# A nanobody against archaeal elongation factor 1-beta

The surface that this nanobody covers on archaeal elongation factor 1-beta is a patch of beta strands with an adjoining loop. It displays phenylalanine and isoleucine side chains, with polar glutamine alongside.

Target sequence: MANEVAVSMKIFLEDQGKMGETIAEISKIVKVNSHKTEDIGFGIKALKIIFLMPDGGGIDELEEKIATVPNVSQAQIEEVSRL

Starting nanobody: QVQLQESGGGLVQAGGSLRLSCAASGNTFSEMDMGWYRQAPGKEREFVAAIFVIGVTFYADSVKGRFTISRDNAKNTVYLQMNSLKPEDTAVYYCASDQDEYWGQGTQVTVSS

Folding the sequences together gives this model.
């Protein structure tokens, strides 16, 4: 049985009109299982993603790498669930 | 209950600067996301800038690079530094908090050409 975890992450964007290309760039870093938007106020939306990764660490490194994607102002891990 | 009071508006020539302040009453300011809107005569109210508790900031495209939002939690105050002002920035500016739940009375900014 593969040891995988599901990571839920909230992504804050600089330009909401570039959400699609931002998802594409994030997808080069992690296997995005699903994504949606969340209203965070002032007519602004955050991107919420769920991605899968092997259980064994490295989540913080992935969070940092995702935070360096153009158009990402901040990335926050919300939940980690073992599968 | 939170009360918001804007100040710092006035008349300024194009190219000039103003700094708006919004003082919040209450002891939960540090837990509040804060923002600025503006409404010009005959136009709908539009988003200008926001600063979230986590420190992330957002700006309307029309003000990026010219306006800066900041906050001072010790003074329960949010600021809007407005540089390189243009006549189209003329509006009543409103402070708002917590996803538009609370609003101030507004402060008039007039930019003459």
């Amino acid at each position: 049985m593969a040891n995988e975890v599901a990571v839920s992450m909230k992504i804050f964007l600089e330009d909401q009109g570039k959400m699609g290309e931002t998802i594409a760039e994030i997808s080069k870093i992690v296997k995005v299982n699903s994504h949606k938007t969340e209203d965070i106020g002032f007519g602004i939306k955050a991107l919420k993603i769920i991605f899968l990764m092997p259980d064994g660490g490295g989540i913080d490194e992935l969070e940092e790498k995702i935070a360096t994607v153009p158009n990402v102002s901040q990335a926050q891990i919300e939940e980690v669930s073992r599968l | 209950q939170v009360q918001l009071q804007e100040s710092g508006g006035g008349l300024v020539q194009a190219g000039g600067s103003l700094r708006l302040s919004c003082a919040a009453s209450g002891n939960t300011f540090s837990e509040m996301d804060m923002g600025w809107y503006r409404q010009a005569p005959g136009k709908e109210r539009e988003f200008v800038a926001a600063i979230f508790v986590i420190g992330v900031t957002f700006y309307a495209d029309s003000v990026k690079g010219r306006f800066t939002i900041s906050r001072d939690n010790a003074k329960n105050t949010v600021y809007l530094q407005m540089n390189s002002l243009k006549p189209e920035d003329t509006a009543v500016y409103y402070c708002a908090s917590d996803q538009d739940e609370y609003w101030g009375q507004g402060t008039q900014v007039t930019v003459s050409s």

Residues are numbered sequentially along each chain, not by an antibody scheme. Nothing here is measured at the bench: all structures and effects on binding are a model's predictions.

At the start, the binder's framework residues Tyr37 and Phe47 meet the target's loop residue Phe42, as do Ala50 and Phe52 of CDR2, the second of the three binding loops. Binder Phe52 and Phe58 lie against target Ile40 and Ile44, while binder Ile54 and Val56 cover target Phe12.

Every swap is in the binder. Each mutant is made from the running best and compared with it, beginning with the starting nanobody.

## The CDR2 face and its neighbours

How would you characterise the effect of Ile54Val + Phe58Tyr on binding? Favourable: predicted binding improves. The smaller Val54 keeps the contact with target Phe12 and also meets Gln74. Tyr58 still rests on target Ile44, gives up Ile40, and forms a hydrogen bond to the backbone of Leu13.

Tyrosine's hydroxyl plausibly adds a polar anchor to an otherwise greasy contact, though either swap could be responsible for the gain. Both are carried forward in the new running best.

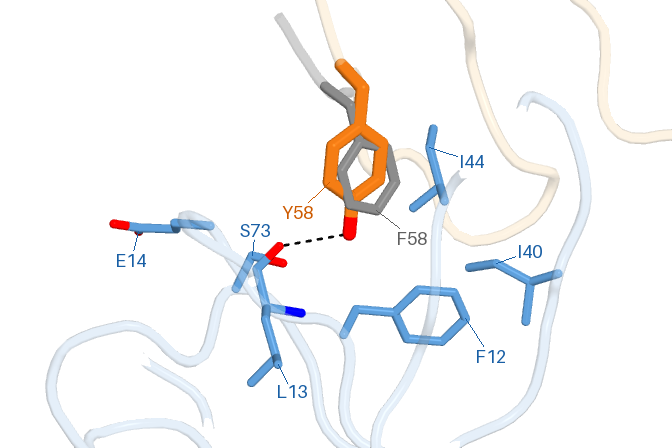
Phe58Tyr near target Phe12, Leu13, Ile40 and Ile44, with the old side chain in gray, the new one in orange and the target's residues in blue. Only one of the repeated predictions is pictured each time, with dashes for its possible hydrogen bonds; the text counts only contacts that most of the models share.

Does Gln99Tyr reduce the binder's affinity for the target? No, predicted affinity seems steady. In CDR3, Gln99 has no lasting contact with the target, whereas the tyrosine lies against Ile40 and Gly41. An added contact need not bring a net benefit, and the swap is not kept.

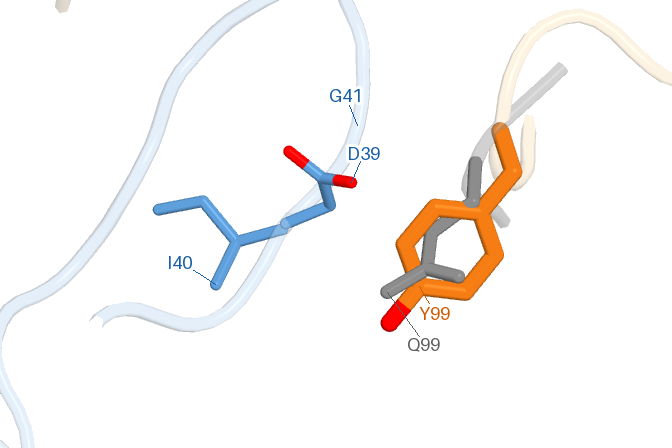
Gln99Tyr beside target Asp39, Ile40 and Gly41.

What verdict would you give Ala50Met + Tyr58Ile? Unfavourable; modelled binding goes down sharply. Beforehand, Ala50 sits against target Phe42, and Tyr58 links the Leu13 backbone with Ile44. The mutant cannot be placed reliably on the target. Methionine may crowd a space suited to alanine, and isoleucine has no hydroxyl to offer, but the two effects cannot be separated.

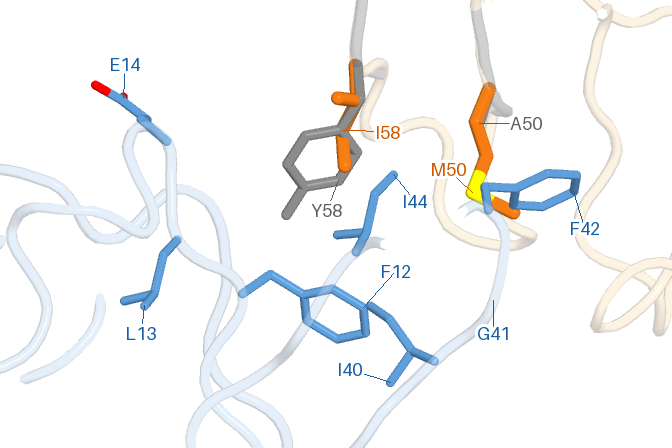
Ala50Met + Tyr58Ile overlaid on the earlier pose, near target Leu13, Phe42 and Ile44.

What is the effect of Val54Glu + Tyr58Phe? Unfavourable: binding is expected to suffer. Where valine nestles against target Phe12 and Gln74, glutamate only grazes them and Gln76. Phe58 contacts target Phe12, Ile40 and Ile44 but loses the hydrogen bond to Leu13. The cost could come from that lost bond, from placing a charge beside a nonpolar ring, or from both.

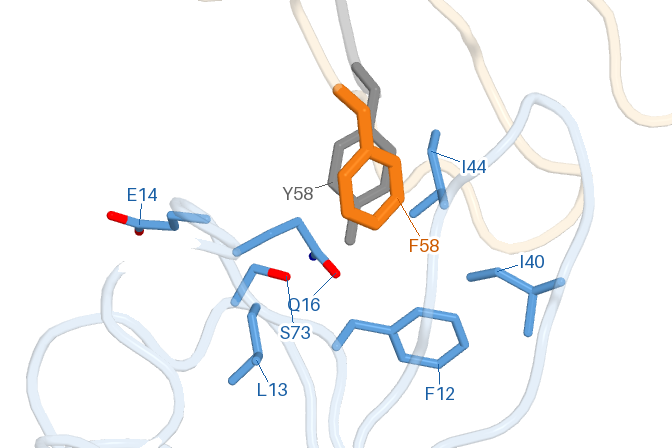
Tyr58Phe among target Phe12, Leu13, Ile40 and Ile44.

Does Phe52His + Asp100Ser lower affinity? Yes, computed affinity seems to fall a long way. Binder Phe52 spans target Ile40, Phe42 and Ile44, while Asp100 only brushes Phe42. No dependable arrangement emerges for the mutant. A more polar ring in this hydrophobic cluster is the likelier cause, although the serine may contribute.

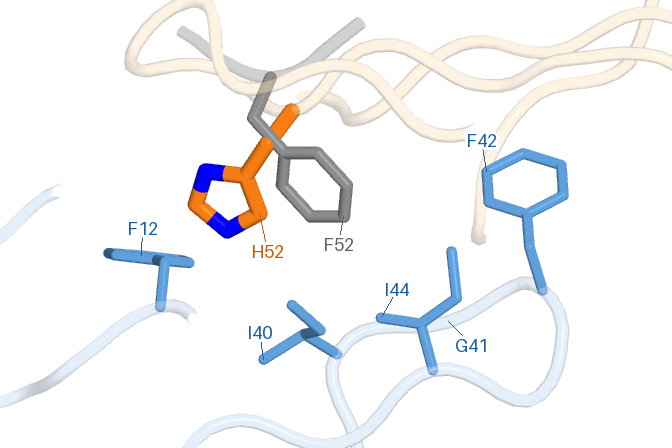
Phe52His with target Phe12, Ile40, Phe42 and Ile44.

What is your verdict on Gly35Asn + Tyr58Asp? Unfavourable; predicted binding drops steeply. Gly35, in CDR1, lies just within reach of target Phe42, so asparagine may be short of room. Aspartate removes the ring that covers target Ile44 and is probably too short to reproduce the bond to Leu13. These are inferences from the old contacts, since the mutant's position is uncertain.

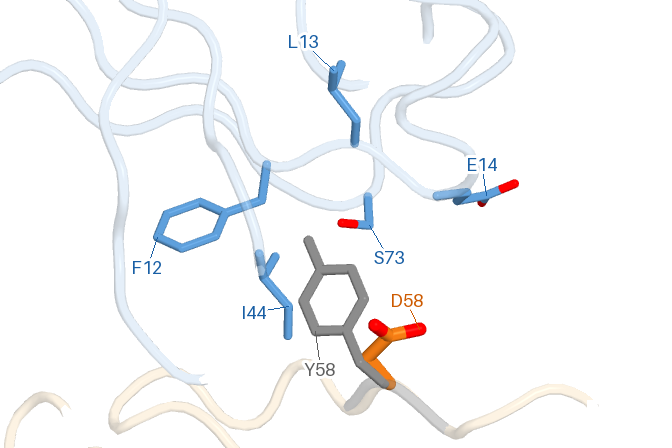
Tyr58Asp overlaid on the earlier pose, near target Phe12, Leu13, Glu14 and Ile44.

## Around target Phe42 and Phe12

How does Met34Val affect binding? The effect is neutral: modelled binding is essentially unaltered. Both side chains only skim target Phe42, which suggests that little depends on this contact. The neighbouring binder residue Asp33 comes to rest against Phe42 without evident benefit, and the running best stays as it is.

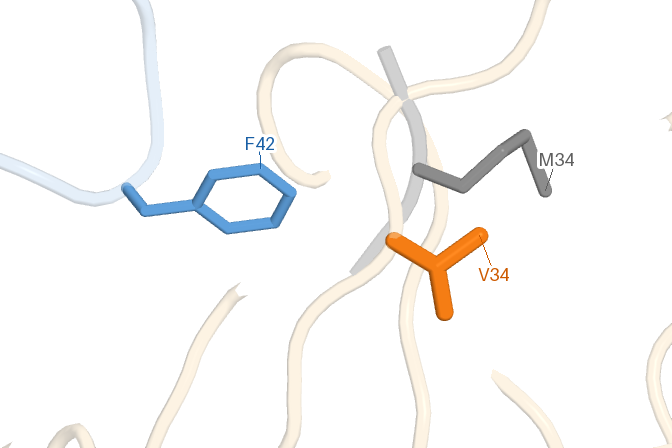
Met34Val near target Phe42.

Does Met34Arg + Gly35Gln reduce affinity? Yes, a large decrease is predicted. Both original residues sit at the fringe of target Phe42, and the mutant has no trustworthy bound structure. Long polar side chains might crowd that ring or disturb the nanobody's own fold.

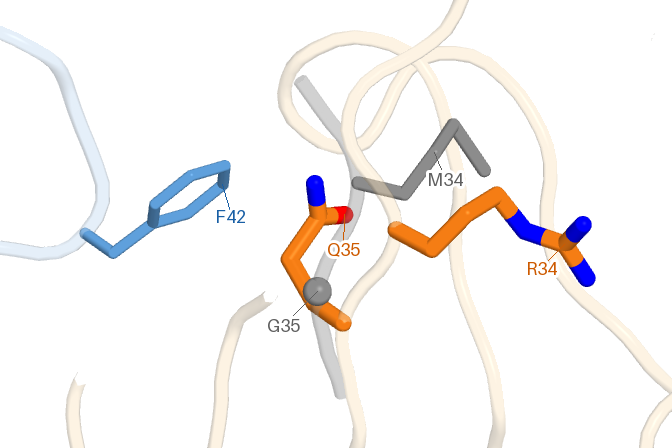
Met34Arg + Gly35Gln beside target Phe42.

What verdict does Val56Leu deserve? Unfavourable; computed binding goes down. Leucine touches target Phe12 and Gln74 just as valine does, but binder Val54 loses its hold on both. The longer side chain appears to displace its neighbour, so even a conservative swap needs judging by what happens around it.

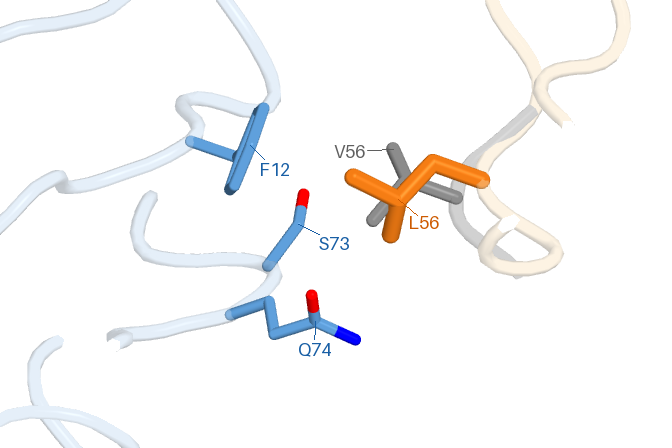
Val56Leu with target Phe12, Ser73 and Gln74.

How would you describe the effect of Asp100Leu? Neutral: predicted binding is about the same. Aspartate makes only glancing contact with target Phe42, and leucine finds no consistent partner. A hydrophobic side chain presumably gains little unless it has something to bury itself against. The swap is left behind.

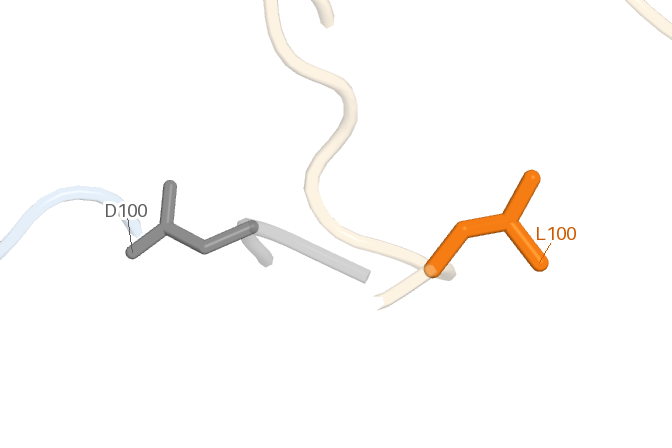
Asp100Leu, with the old binder overlaid on the new pose and no target residue near enough to draw.

Does Phe52Ala + Tyr58Val weaken affinity? Yes, modelled affinity seems to decrease greatly. The original rings together cover target Ile40, Phe42 and Ile44 and supply the hydrogen bond to Leu13. With small side chains in their place, the binder finds no convincing fit. Lost aromatic surface is a reasonable explanation, though each position's share is unknown.

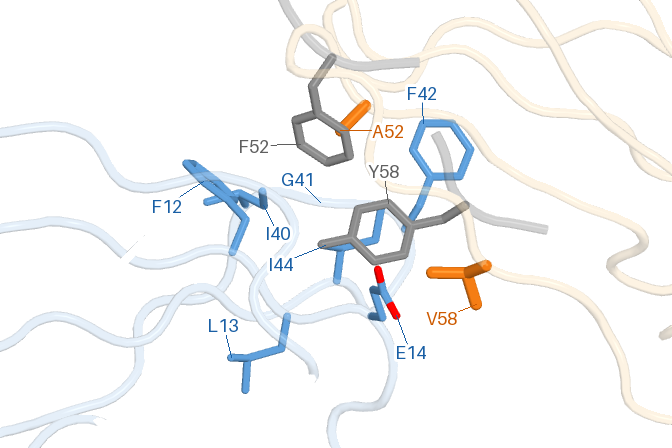
Phe52Ala + Tyr58Val facing target Phe12, Leu13, Ile40, Phe42 and Ile44.

What verdict would you give Gly35Ala? Neutral; expected binding is flat. Alanine turns glycine's faint touch on target Phe42 into a fuller contact, and binder Asp33 meets the ring too. There seems to be room for a methyl group but no clear reward, so the running best keeps glycine.

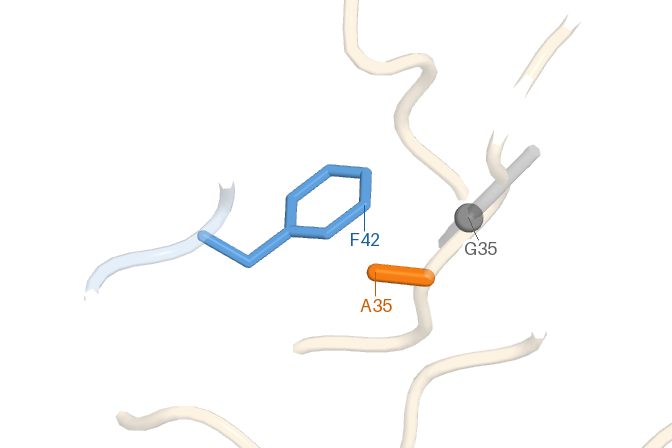
Gly35Ala next to target Phe42.

What effect does Phe52His + Gly55Asn have? An unfavourable one: predicted binding suffers badly. Phe52 normally sits among target Ile40, Phe42 and Ile44, whereas Gly55 has no regular target contact. The mutant's placement is too uncertain to read. Both mutants carrying His52 fare poorly, which casts suspicion on histidine, but neither tests it alone.

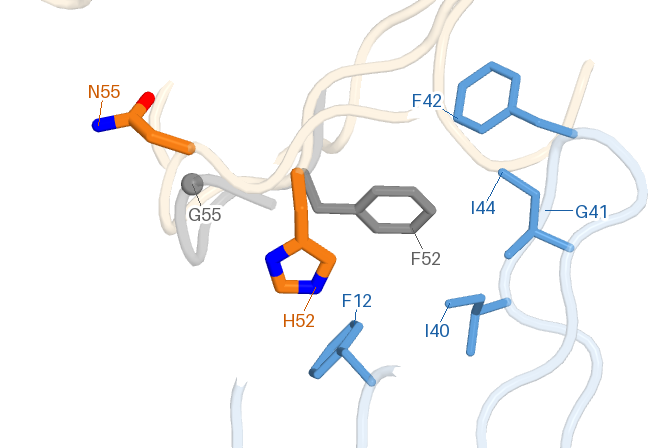
Phe52His + Gly55Asn overlaid on the earlier pose, near target Phe12, Ile40, Phe42 and Ile44.

## Along target Ile40 to Phe42

Does Asp98Ala reduce the binder's affinity? No, predicted affinity seems to increase. Asp98 in CDR3 makes no stable contact with the target, but alanine settles against Phe42. A methyl group probably suits that ring better than a carboxylate, which is costly to strip of water. This swap is made alone, so the credit is its own, and it joins the running best.

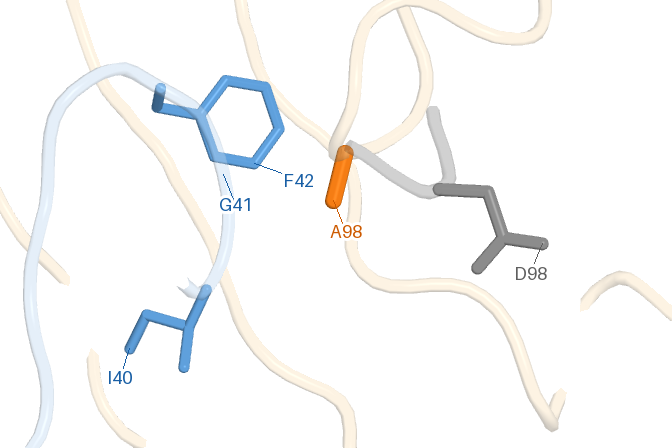
Asp98Ala beside target Ile40, Gly41 and Phe42.

How would you judge Phe52Tyr + Gln99Ser? Favourable; computed binding goes up. In the running best, Phe52 now touches target Phe12, Ile40, Phe42 and Ile44, and Gln99 forms a hydrogen bond to the backbone of target Asp39. Tyr52 keeps the ring's contacts except Ile44, which binder Phe47 picks up, and adds hydrogen bonds to the backbone of Ile40 and Gly41. Ser99 lets go of the target.

The tyrosine hydroxyl is the likelier source of the gain, because it adds polar bonds while preserving the ring, but no mutant isolates it. Both swaps enter the running best.

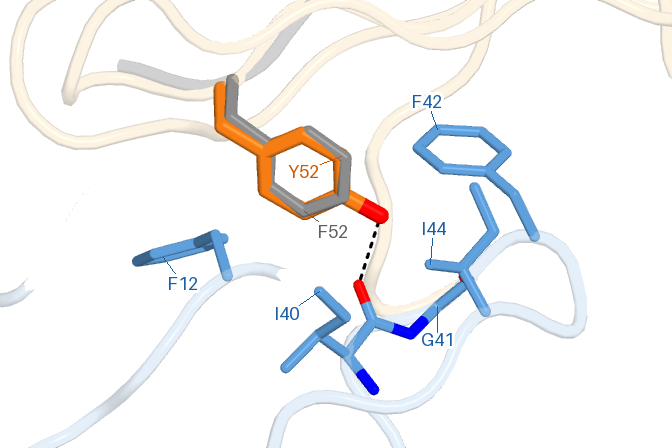
Phe52Tyr among target Phe12, Ile40, Gly41, Phe42 and Ile44.

## The margins of CDR1 and CDR2

How would you characterise Met32Leu? Neutral: modelled binding hardly changes. Neither side chain keeps in touch with the target, so trading one hydrophobic residue for another probably leaves the interface alone. Methionine stays.

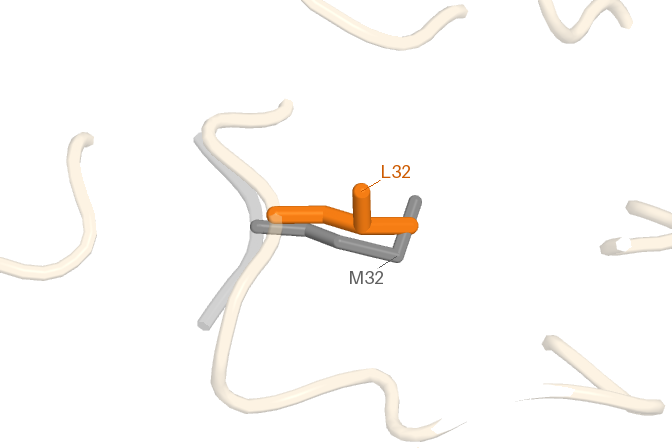
Met32Leu, with no target residue close enough to show.

Does Met32Leu + Met34Ile cost any affinity? No, affinity is predicted to hold roughly steady. Binder position 32 remains out of contact, and Ile34 brushes target Phe42 as lightly as methionine does. Together with Met34Val, this suggests that position 34 accepts several nonpolar side chains. Neither swap is kept.

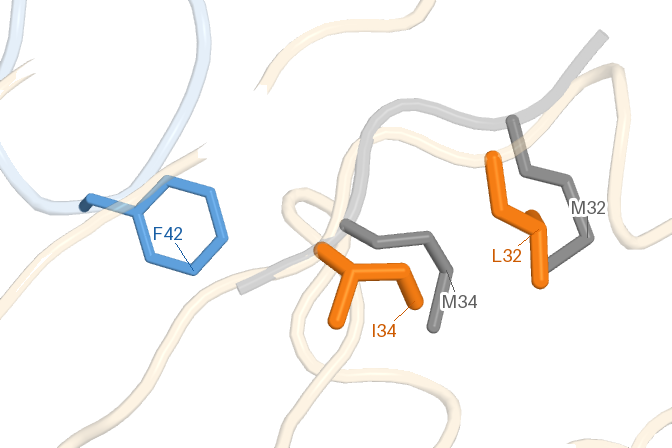
Met32Leu + Met34Ile with target Phe42.

What verdict would you give Gly35Ser + Gly55Ala? Unfavourable; predicted binding goes far down. Ser35 sits more fully against target Phe42 than glycine does, binder Asp33 also meets that ring, and position 55 stays clear of the target.

These contacts do not explain the loss, since Gly35Ala gives much the same pattern harmlessly. Serine's hydroxyl may be poorly accommodated, or CDR2 may need a backbone shape at position 55 that glycine adopts more easily.

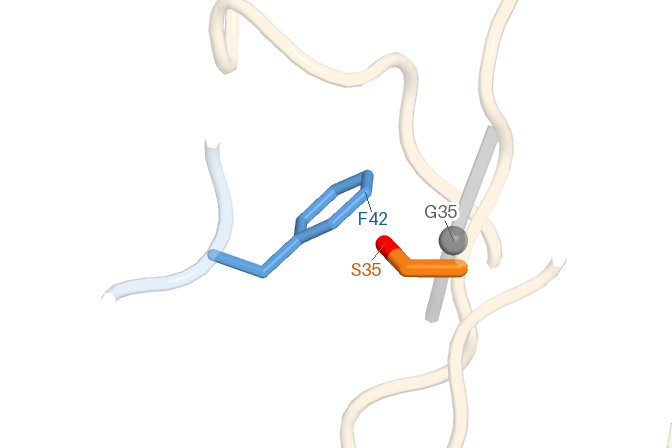
Gly35Ser next to target Phe42.

## The whole interface

The best design overall carries Phe52Tyr + Ile54Val + Phe58Tyr + Asp98Ala + Gln99Ser. It is predicted to be a far better binder than the starting nanobody, although confidence in its modelled interface is only moderate.

Final nanobody: QVQLQESGGGLVQAGGSLRLSCAASGNTFSEMDMGWYRQAPGKEREFVAAIYVVGVTYYADSVKGRFTISRDNAKNTVYLQMNSLKPEDTAVYYCASASDEYWGQGTQVTVSS

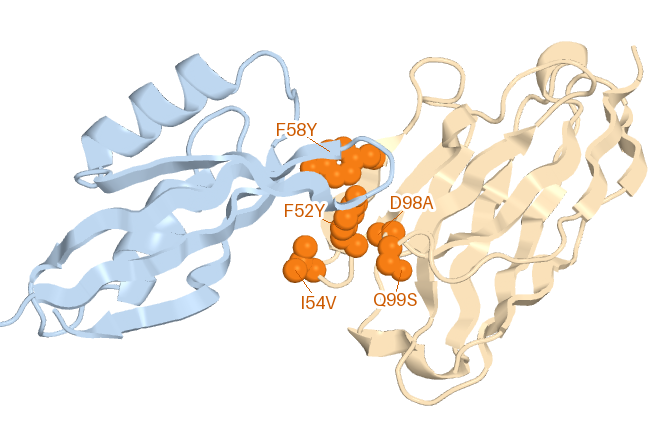
The whole final complex, with the target in pale blue, the binder in pale orange and the side chains that differ from the start as orange spheres.

The predictions favour an aromatic and nonpolar surround for target Phe42, made of the binder's rings at 37, 47 and 52 and small alanines at 50 and 98. Alanine in place of aspartate at 98 is the one gain traced to a single swap. At binder positions 52 and 58 they favour tyrosine, which covers hydrophobic side chains while bonding to the target backbone, at Ile40 and Gly41 for Tyr52 and at Leu13 for Tyr58. Compact valines at 54 and 56 suit target Phe12 and Gln74. In the final design, Val54 also reaches Gln76 and makes a backbone hydrogen bond to Gln74.

The modelled results offer little reward for nonpolar swaps at binder positions 32, 34 and 100, or for tyrosine at 99, and they argue directly against leucine at 56. Less certainly, because the evidence comes from paired swaps, they favour avoiding bulk at 50, histidine or alanine at 52, loss of the ring at 58, charge at 34 or 54, polar side chains at 35, and replacement of Gly55.